Interviewer: The target is a phage tail assembly protein from Psychrobacter: MSKDTSAATIEELKEKDDATAPPALPINPDIETVEFDNPIIRGNLTIAEVNINKPKTGALRGLSLADLLKLDVDTVIKLVPRVSTPPLTENEVAALDPADFLSISTAVVGFFASKDQRAKARQEAETAKAEASPTA

The starting design is a 66-residue minibinder: SRRRRILDKTAFNYYVILTILDDLWEELKPAARAGRASDAAIREHFDIRRQTEERLAGVYRALQAL

Folding the sequences together gives this model.
């Protein structure tokens, strides 16, 4: 019989309690939250972020995959209103700061990747980050 | 900071696009070698990749400036 270290187990549980958030709502892999550096002002509302829903085939009607992969401005302006929560208007998408426009564009297009493609991308992004900022 | 988080996520999503492009090329490559893919389709694929790489480099320049 292996020896149990009860004190270590209790402290381990206490550490988890202190770090453990309350049960969260299930993470939906079909939703990505996009945070804006320059929020959208809609009257007296400030929209600092939106949820992007994975596009269904109907949302892609009239749009080209090649145009989406190159982040074609007109294509993104048409697609984002169809997949954002709260729904953005085409005028609001067109008026985004260019950096925020690219951020939301890449998030939308990223939904076309399989789970394996996203895993590979994550590893490549982590490798690139390590090379750019070597540990001192 | 929020700006670093946004730029990190954007860089990650550019890597997602590059990974999609890698797999699309693996599907297009046999047709290209057999002469069944048009020159325009091949050029478009590599133009999109080049643009994506240029944009990703821009994101890293912005990260370095923080």
């Amino acid at each position: 019989m292996s020896k149990d270290t009860s004190a270590a187990t209790i402290e381990e549980l206490k550490e988890k309690d202190d770090a453990t958030a309350p049960p969260a709502l299930p993470i939906n892999p079909d939703i990505e939250t996009v945070e804006f550096d320059n929020p959208i002002i809609r009257g007296n509302l400030t929209i600092a972020e939106v949820n992007i829903n994975k596009p269904k085939t109907g949302a892609l009607r009239g749009l080209s995959l090649a145009d989406l992969l190159k982040l074609d401005v007109d294509t993104v302006i048409k697609l984002v209103p169809r997949v954002s929560t709260p729904p953005l208007t085409e005028n609001e998408v067109a008026a985004l700061d260019p950096a925020d426009f690219l951020s939301i564009s890449t998030a939308v297009v990223g939904f076309f990747a399989s789970k394996d493609q996203r895993a590979k991308a994550r590893q490549e992004a982590e490798t690139a980050k390590a090379e750019a900022s070597p540990t001192a | 900071s929020r700006r670093r988080r946004i730029l990190d996520k954007t860089a990650f999503n550019y890597y997602v696009i590059l990974t999609i492009l890698d797999d699309l090329w693996e599907e297009l490559k046999p047709a290209a070698r057999a002469g069944r893919a048009s020159d325009a389709a091949i050029r478009e694929h590599f133009d999109i990749r080049r643009q994506t790489e240029e944009r990703l480099a821009g994101v890293y320049r912005a990260l370095q400036a923080l």

Where do they meet?

Designer: The binder's first helix lies across a mostly helical surface, including the target's Thr106, Val109, Phe112 and the stretch from Gln117 to Ala128. Arginines near the binder's N-terminus pair with the target's Glu35 and Asp37, while its second helix reaches Leu69, Lys70 and Leu71. All structures and effects on binding here come from computation, not experiment.

Interviewer: What does the first candidate, T19Q, do?

Designer: It outperforms the start in silico and becomes the working design. Gln19 keeps threonine's contacts with the target's Gln117 and Lys120 and adds Ala121, so its longer reach probably helps. The binder's Arg2 slips off Glu35.

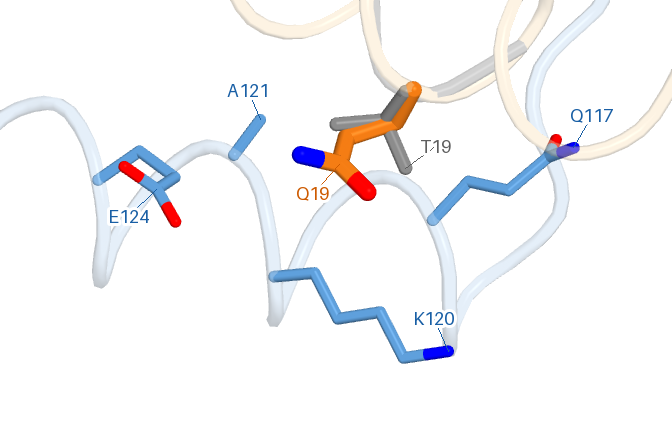
T19Q beside target Gln117, Lys120, Ala121 and Glu124, with the old side chain gray, the new orange and target residues blue. Dashes in these pictures mark polar contacts in a single prediction; the text follows the consensus of the predictions, so the two can differ.

Interviewer: And R2I, I6K, E44F and Q51Y together?

Designer: They underperform badly in silico. The pose shifts, Lys6 loses isoleucine's packing against the target's Glu35 and Asp37, and the binder's Arg3 and Arg5 lose their salt bridges there. Tyr51 gains target Leu102, but the loosened N-terminal grip seems to matter more.

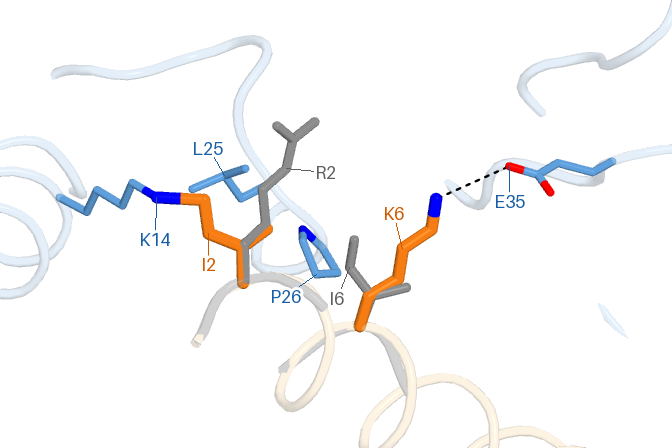
I6K and R2I near target Leu25 and Glu35, with the old binder laid onto the new pose.

Interviewer: What about Y15R?

Designer: That is predicted to be neutral, so the working design stays. Tyrosine lies along the target's Ala121, Glu124, Ala125 and Ala128, whereas arginine keeps only Ala125. The ring appears dispensable.

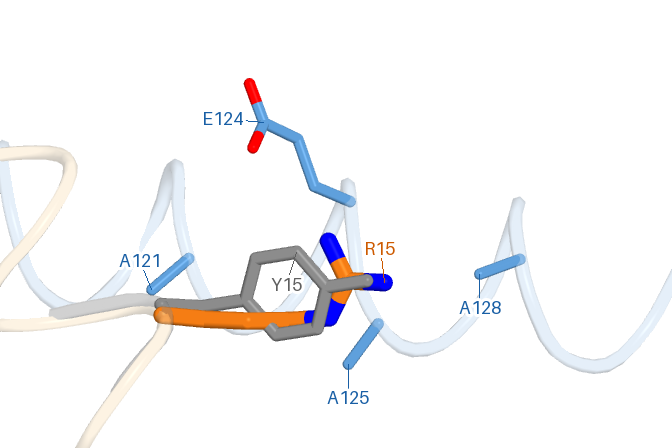
Y15R beside target Ala121, Glu124, Ala125 and Ala128.

Interviewer: D8E?

Designer: The prediction barely moves. Either acid forms a salt bridge with the target's Lys129, so the extra length changes little.

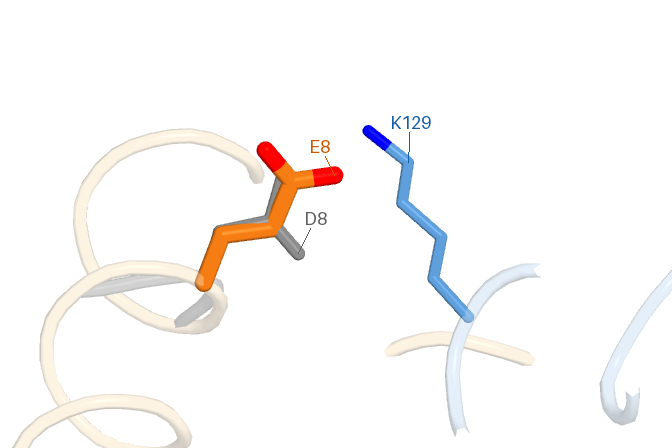
D8E beside target Lys129.

Interviewer: How does R55Y fare, on the second helix?

Designer: It performs about equally in silico. Tyrosine still rests against the target's Leu71 but drops arginine's hydrogen bond to the Lys70 backbone. The binder's Gln51 picks up that bond, perhaps compensating.

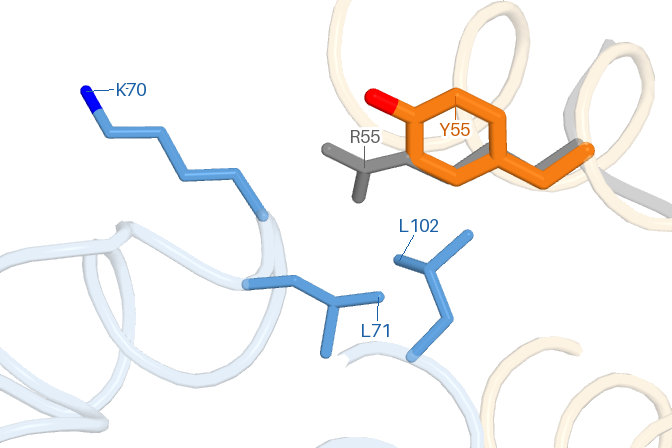
R55Y near target Lys70, Leu71 and Leu102.

Interviewer: What happens with R2K, F12Q, Y15F and Q19A?

Designer: The set is predicted to be neutral. Gln12 only grazes the target's Ala121 and Arg122, and Ala19 retains just Gln117. However, Phe15 preserves tyrosine's packing, Lys2 reaches Glu35, and the binder's Asp22 pairs with Lys120, so gains may offset losses.

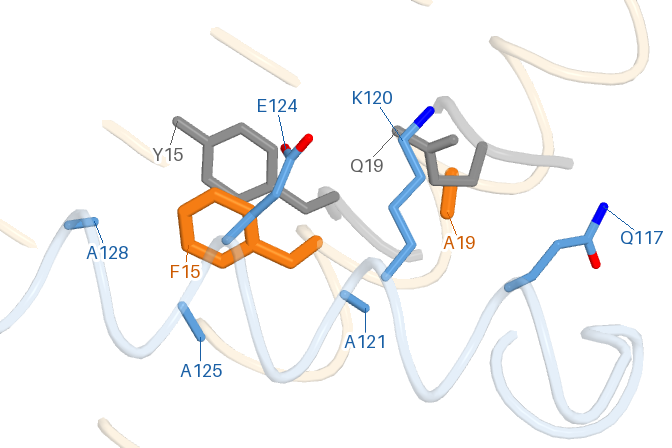
Y15F and Q19A along the target helix from Gln117 to Ala128.

Interviewer: And R3K, Y14Q, I20H and Q51E?

Designer: This candidate underperforms severely in silico, with no reliable placement on the target. Ile20 normally nestles among the target's Leu69, Phe112 and Ala113, where a polar histidine may fit poorly, but the other mutations could also be responsible.

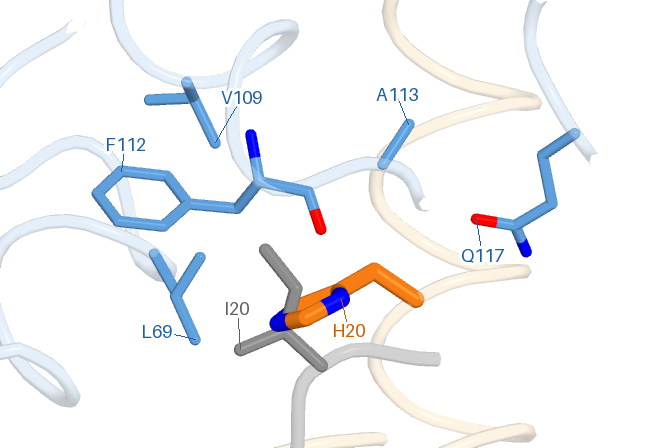
I20H with target Leu69, Phe112 and Ala113.

Interviewer: Where do R2Q, F12M, I17S and D23N lead?

Designer: They are predicted to be strongly deleterious, and the binding mode becomes uncertain. Serine would remove Ile17's nonpolar bulk from the target's Thr106 and Val109, and asparagine might alter Asp23's hydrogen bond to Gln117. Neither effect is isolated.

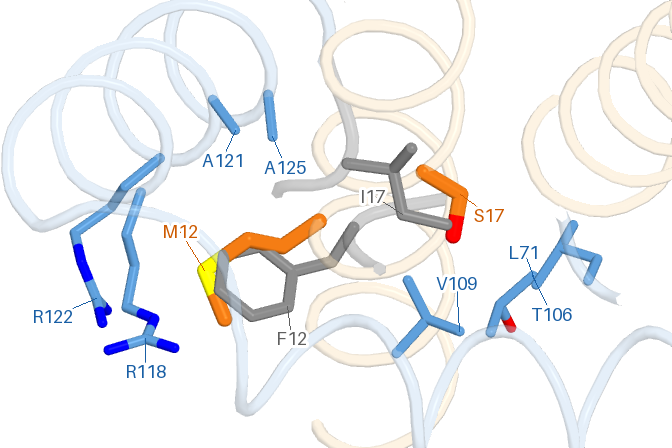
F12M and I17S with target Thr106, Val109, Ala121 and Arg122.

Interviewer: L63R?

Designer: No real change is predicted. Neither side chain makes lasting contact with the target from this spot near the binder's C-terminus.

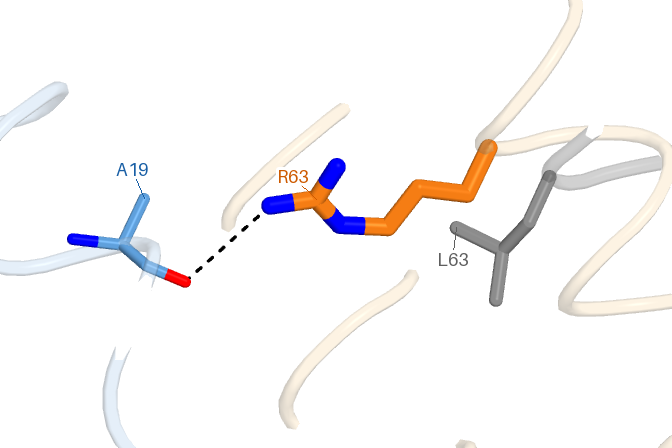
L63R with target Ala19.

Interviewer: What of K9F, Y15T, V16A and E44R?

Designer: Together they underperform heavily in silico, and no trustworthy pose emerges. Lys9 had touched the target's Glu32 and hydrogen-bonded to the Thr33 backbone, which a phenylalanine side chain cannot do. Positions 15 and 16 also shrink beside target Ala121, so the cause is unresolved.

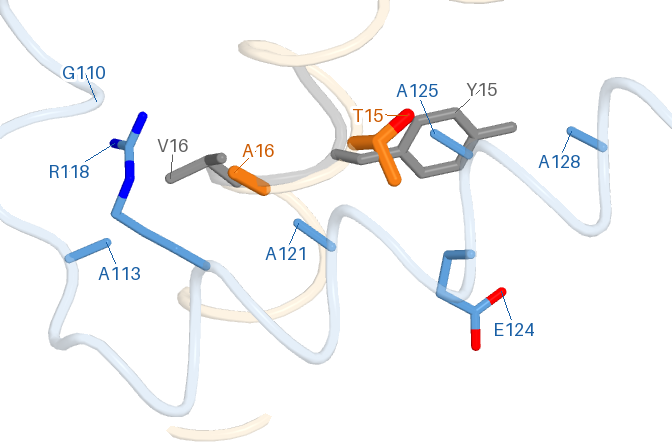
Y15T and V16A near target Gly110 and Ala121, with the variant laid onto the earlier pose.

Interviewer: Suppose the mutations are D8E, F12I, Y15S and Q19H?

Designer: That combination is predicted to be deleterious. His19 gains a hydrogen bond to the target's Glu124, but Ser15 touches only Ala121, and the binder's Asp23 and Arg55 lose packing against Gln117 and Leu71. The new bond may not repay the lost surface.

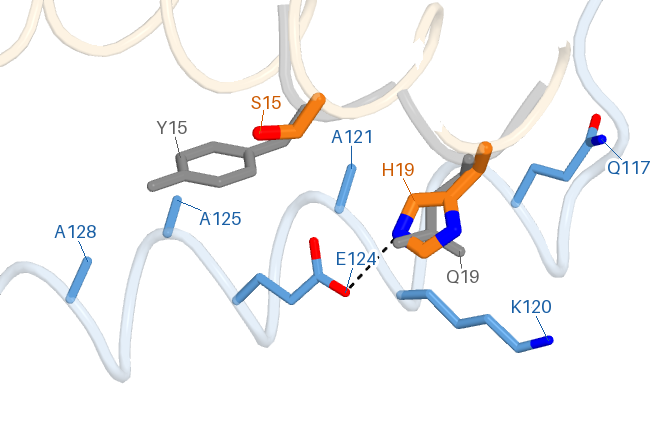
Q19H and Y15S near target Gln117, Ala121 and Glu124.

Interviewer: And I20V alone?

Designer: It underperforms in silico. Valine still touches the target's Leu69 and Ala113 but no longer reaches Phe112. This hydrophobic patch seems sensitive to losing even one carbon.

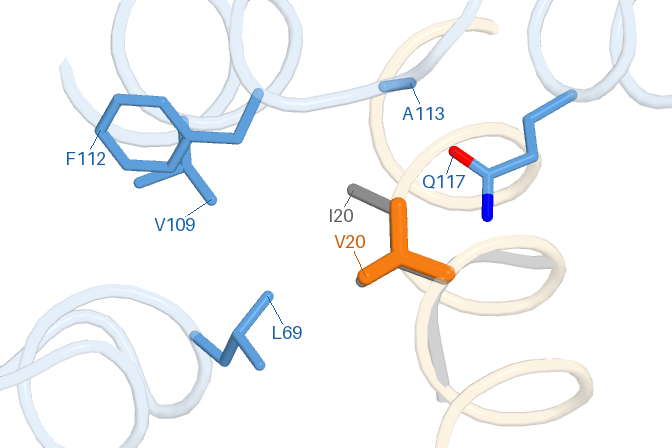
I20V beside target Leu69, Phe112 and Ala113.

Interviewer: How about R3V, F12L, Q19R and Q51K?

Designer: The predicted effect is deleterious. Arg19 forms a salt bridge with the target's Glu124, yet both it and Leu12 lose Ala121. Val3 gives up the bridge to Asp37, although the binder's Arg2 takes it over. Thinner packing is a plausible explanation.

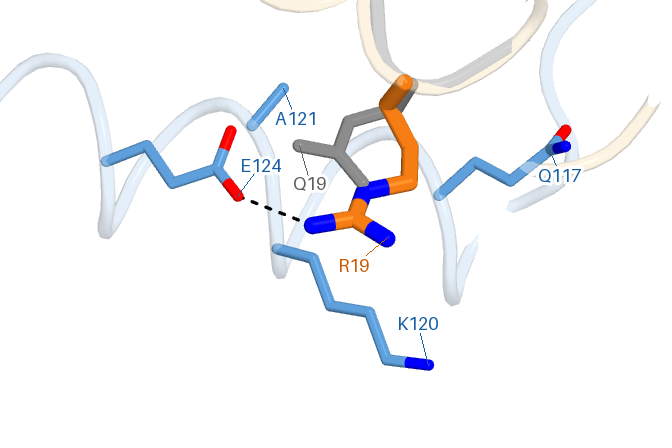
Q19R beside target Gln117, Lys120, Ala121 and Glu124.

Interviewer: What comes of D8E, Y14L, Y15R and Q64D?

Designer: This candidate outperforms the working design by a wide margin in silico and replaces it. Arg15 now lies along the target's Ala121 and Ala125 and forms a salt bridge with Glu124. Leu14 keeps Thr106 while releasing Leu71, and the binder's Thr10 gains Leu102. Glu8 leaves Lys129, and Asp64 has no persistent contact.

D8E and Y15R were each neutral alone. The smaller Leu14 may let the helix settle differently, but no mutation can claim the credit by itself.

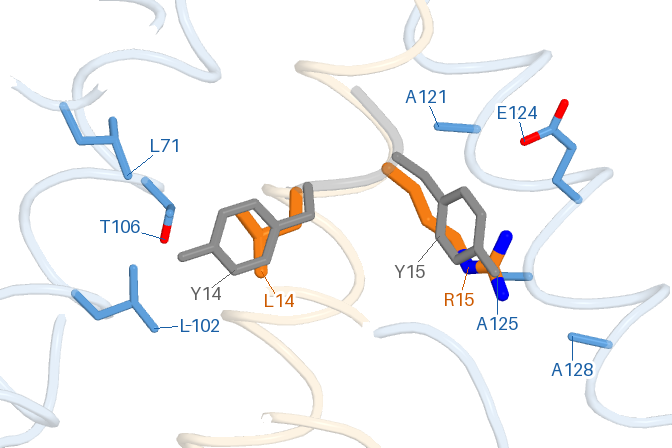
Y15R and Y14L near target Leu71, Thr106, Ala121 and Glu124.

Interviewer: From there, what do E8K, K9R, L21I and E44L do?

Designer: They are predicted to be neutral and are not kept. Lys8 hydrogen-bonds to the backbone of the target's Asp18, and Arg9 pairs with Glu32, while the binder's Arg15 loses its bridge to Glu124. This looks like an even trade.

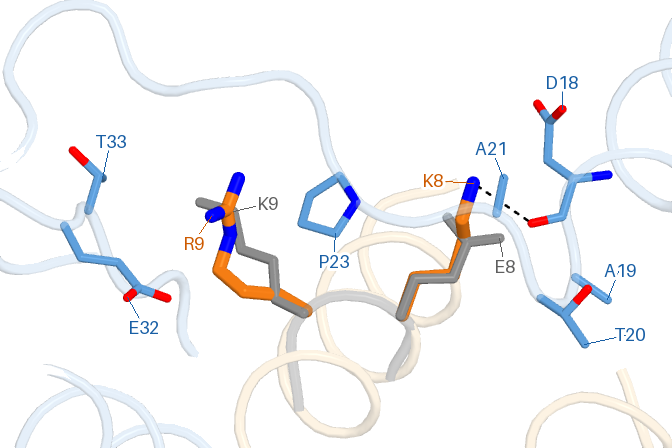
E8K and K9R near target Asp18, Ala21, Glu32 and Thr33.

Interviewer: And E8D, R15T, V16A and R33A?

Designer: They roughly match the working design in silico, so it stays. Thr15 lacks the salt bridge to the target's Glu124 and Ala16 loses Gly110, but Asp8 regains Lys129 and the binder's Phe12 reaches Arg118. Neither Arg15 nor Val16 appears essential here.

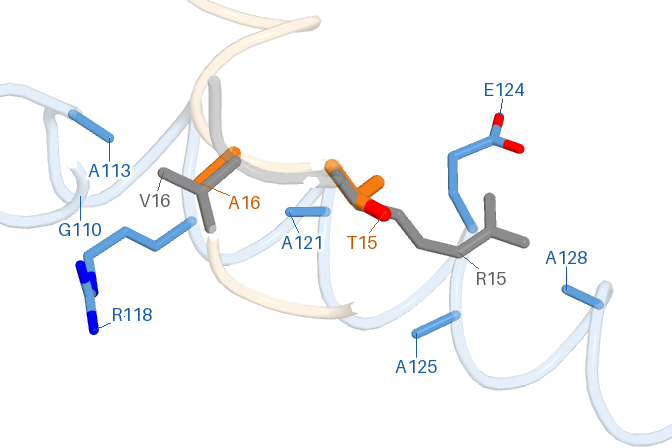
R15T and V16A near target Gly110, Ala121 and Glu124.

Interviewer: Which design is best overall?

Designer: The one carrying T19Q plus D8E, Y14L, Y15R and Q64D. It far outperforms the start in silico, with a confidently predicted interface: SRRRRILEKTAFNLRVILQILDDLWEELKPAARAGRASDAAIREHFDIRRQTEERLAGVYRALDAL

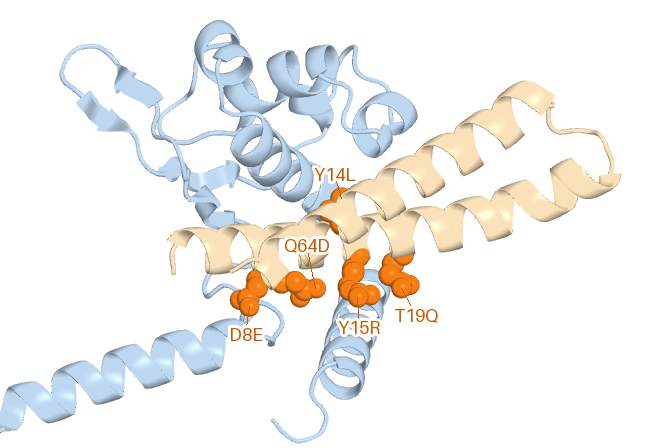
The whole final complex, with the target pale blue, the binder pale orange and side chains that differ from the start as orange spheres.

Interviewer: So what does this target want from a binder?

Designer: The predictions favor a nonpolar face on the first helix, most clearly Ile20 reaching the target's Phe112. Ile17 and Leu14 cover target Thr106, Phe12 lies against Ala121 and Arg122, and Ile48 on the second helix meets Leu69.

Around that face, they favor polar partners: Gln19 along the target's Gln117, Lys120 and Ala121, Asp23 bonding to Gln117, and Arg3 and Arg5, with Ile6 alongside, at Glu35 and Asp37. Positions 8, 15, 55 and 63 tolerate substitution, and position 14 needs no aromatic ring.

They argue against shortening Ile20 and, less certainly because those mutations came in groups, against polar residues at 6, 17 or 20 or an aromatic at 9. An added salt bridge or hydrogen bond is no assurance of a predicted gain when packing is lost.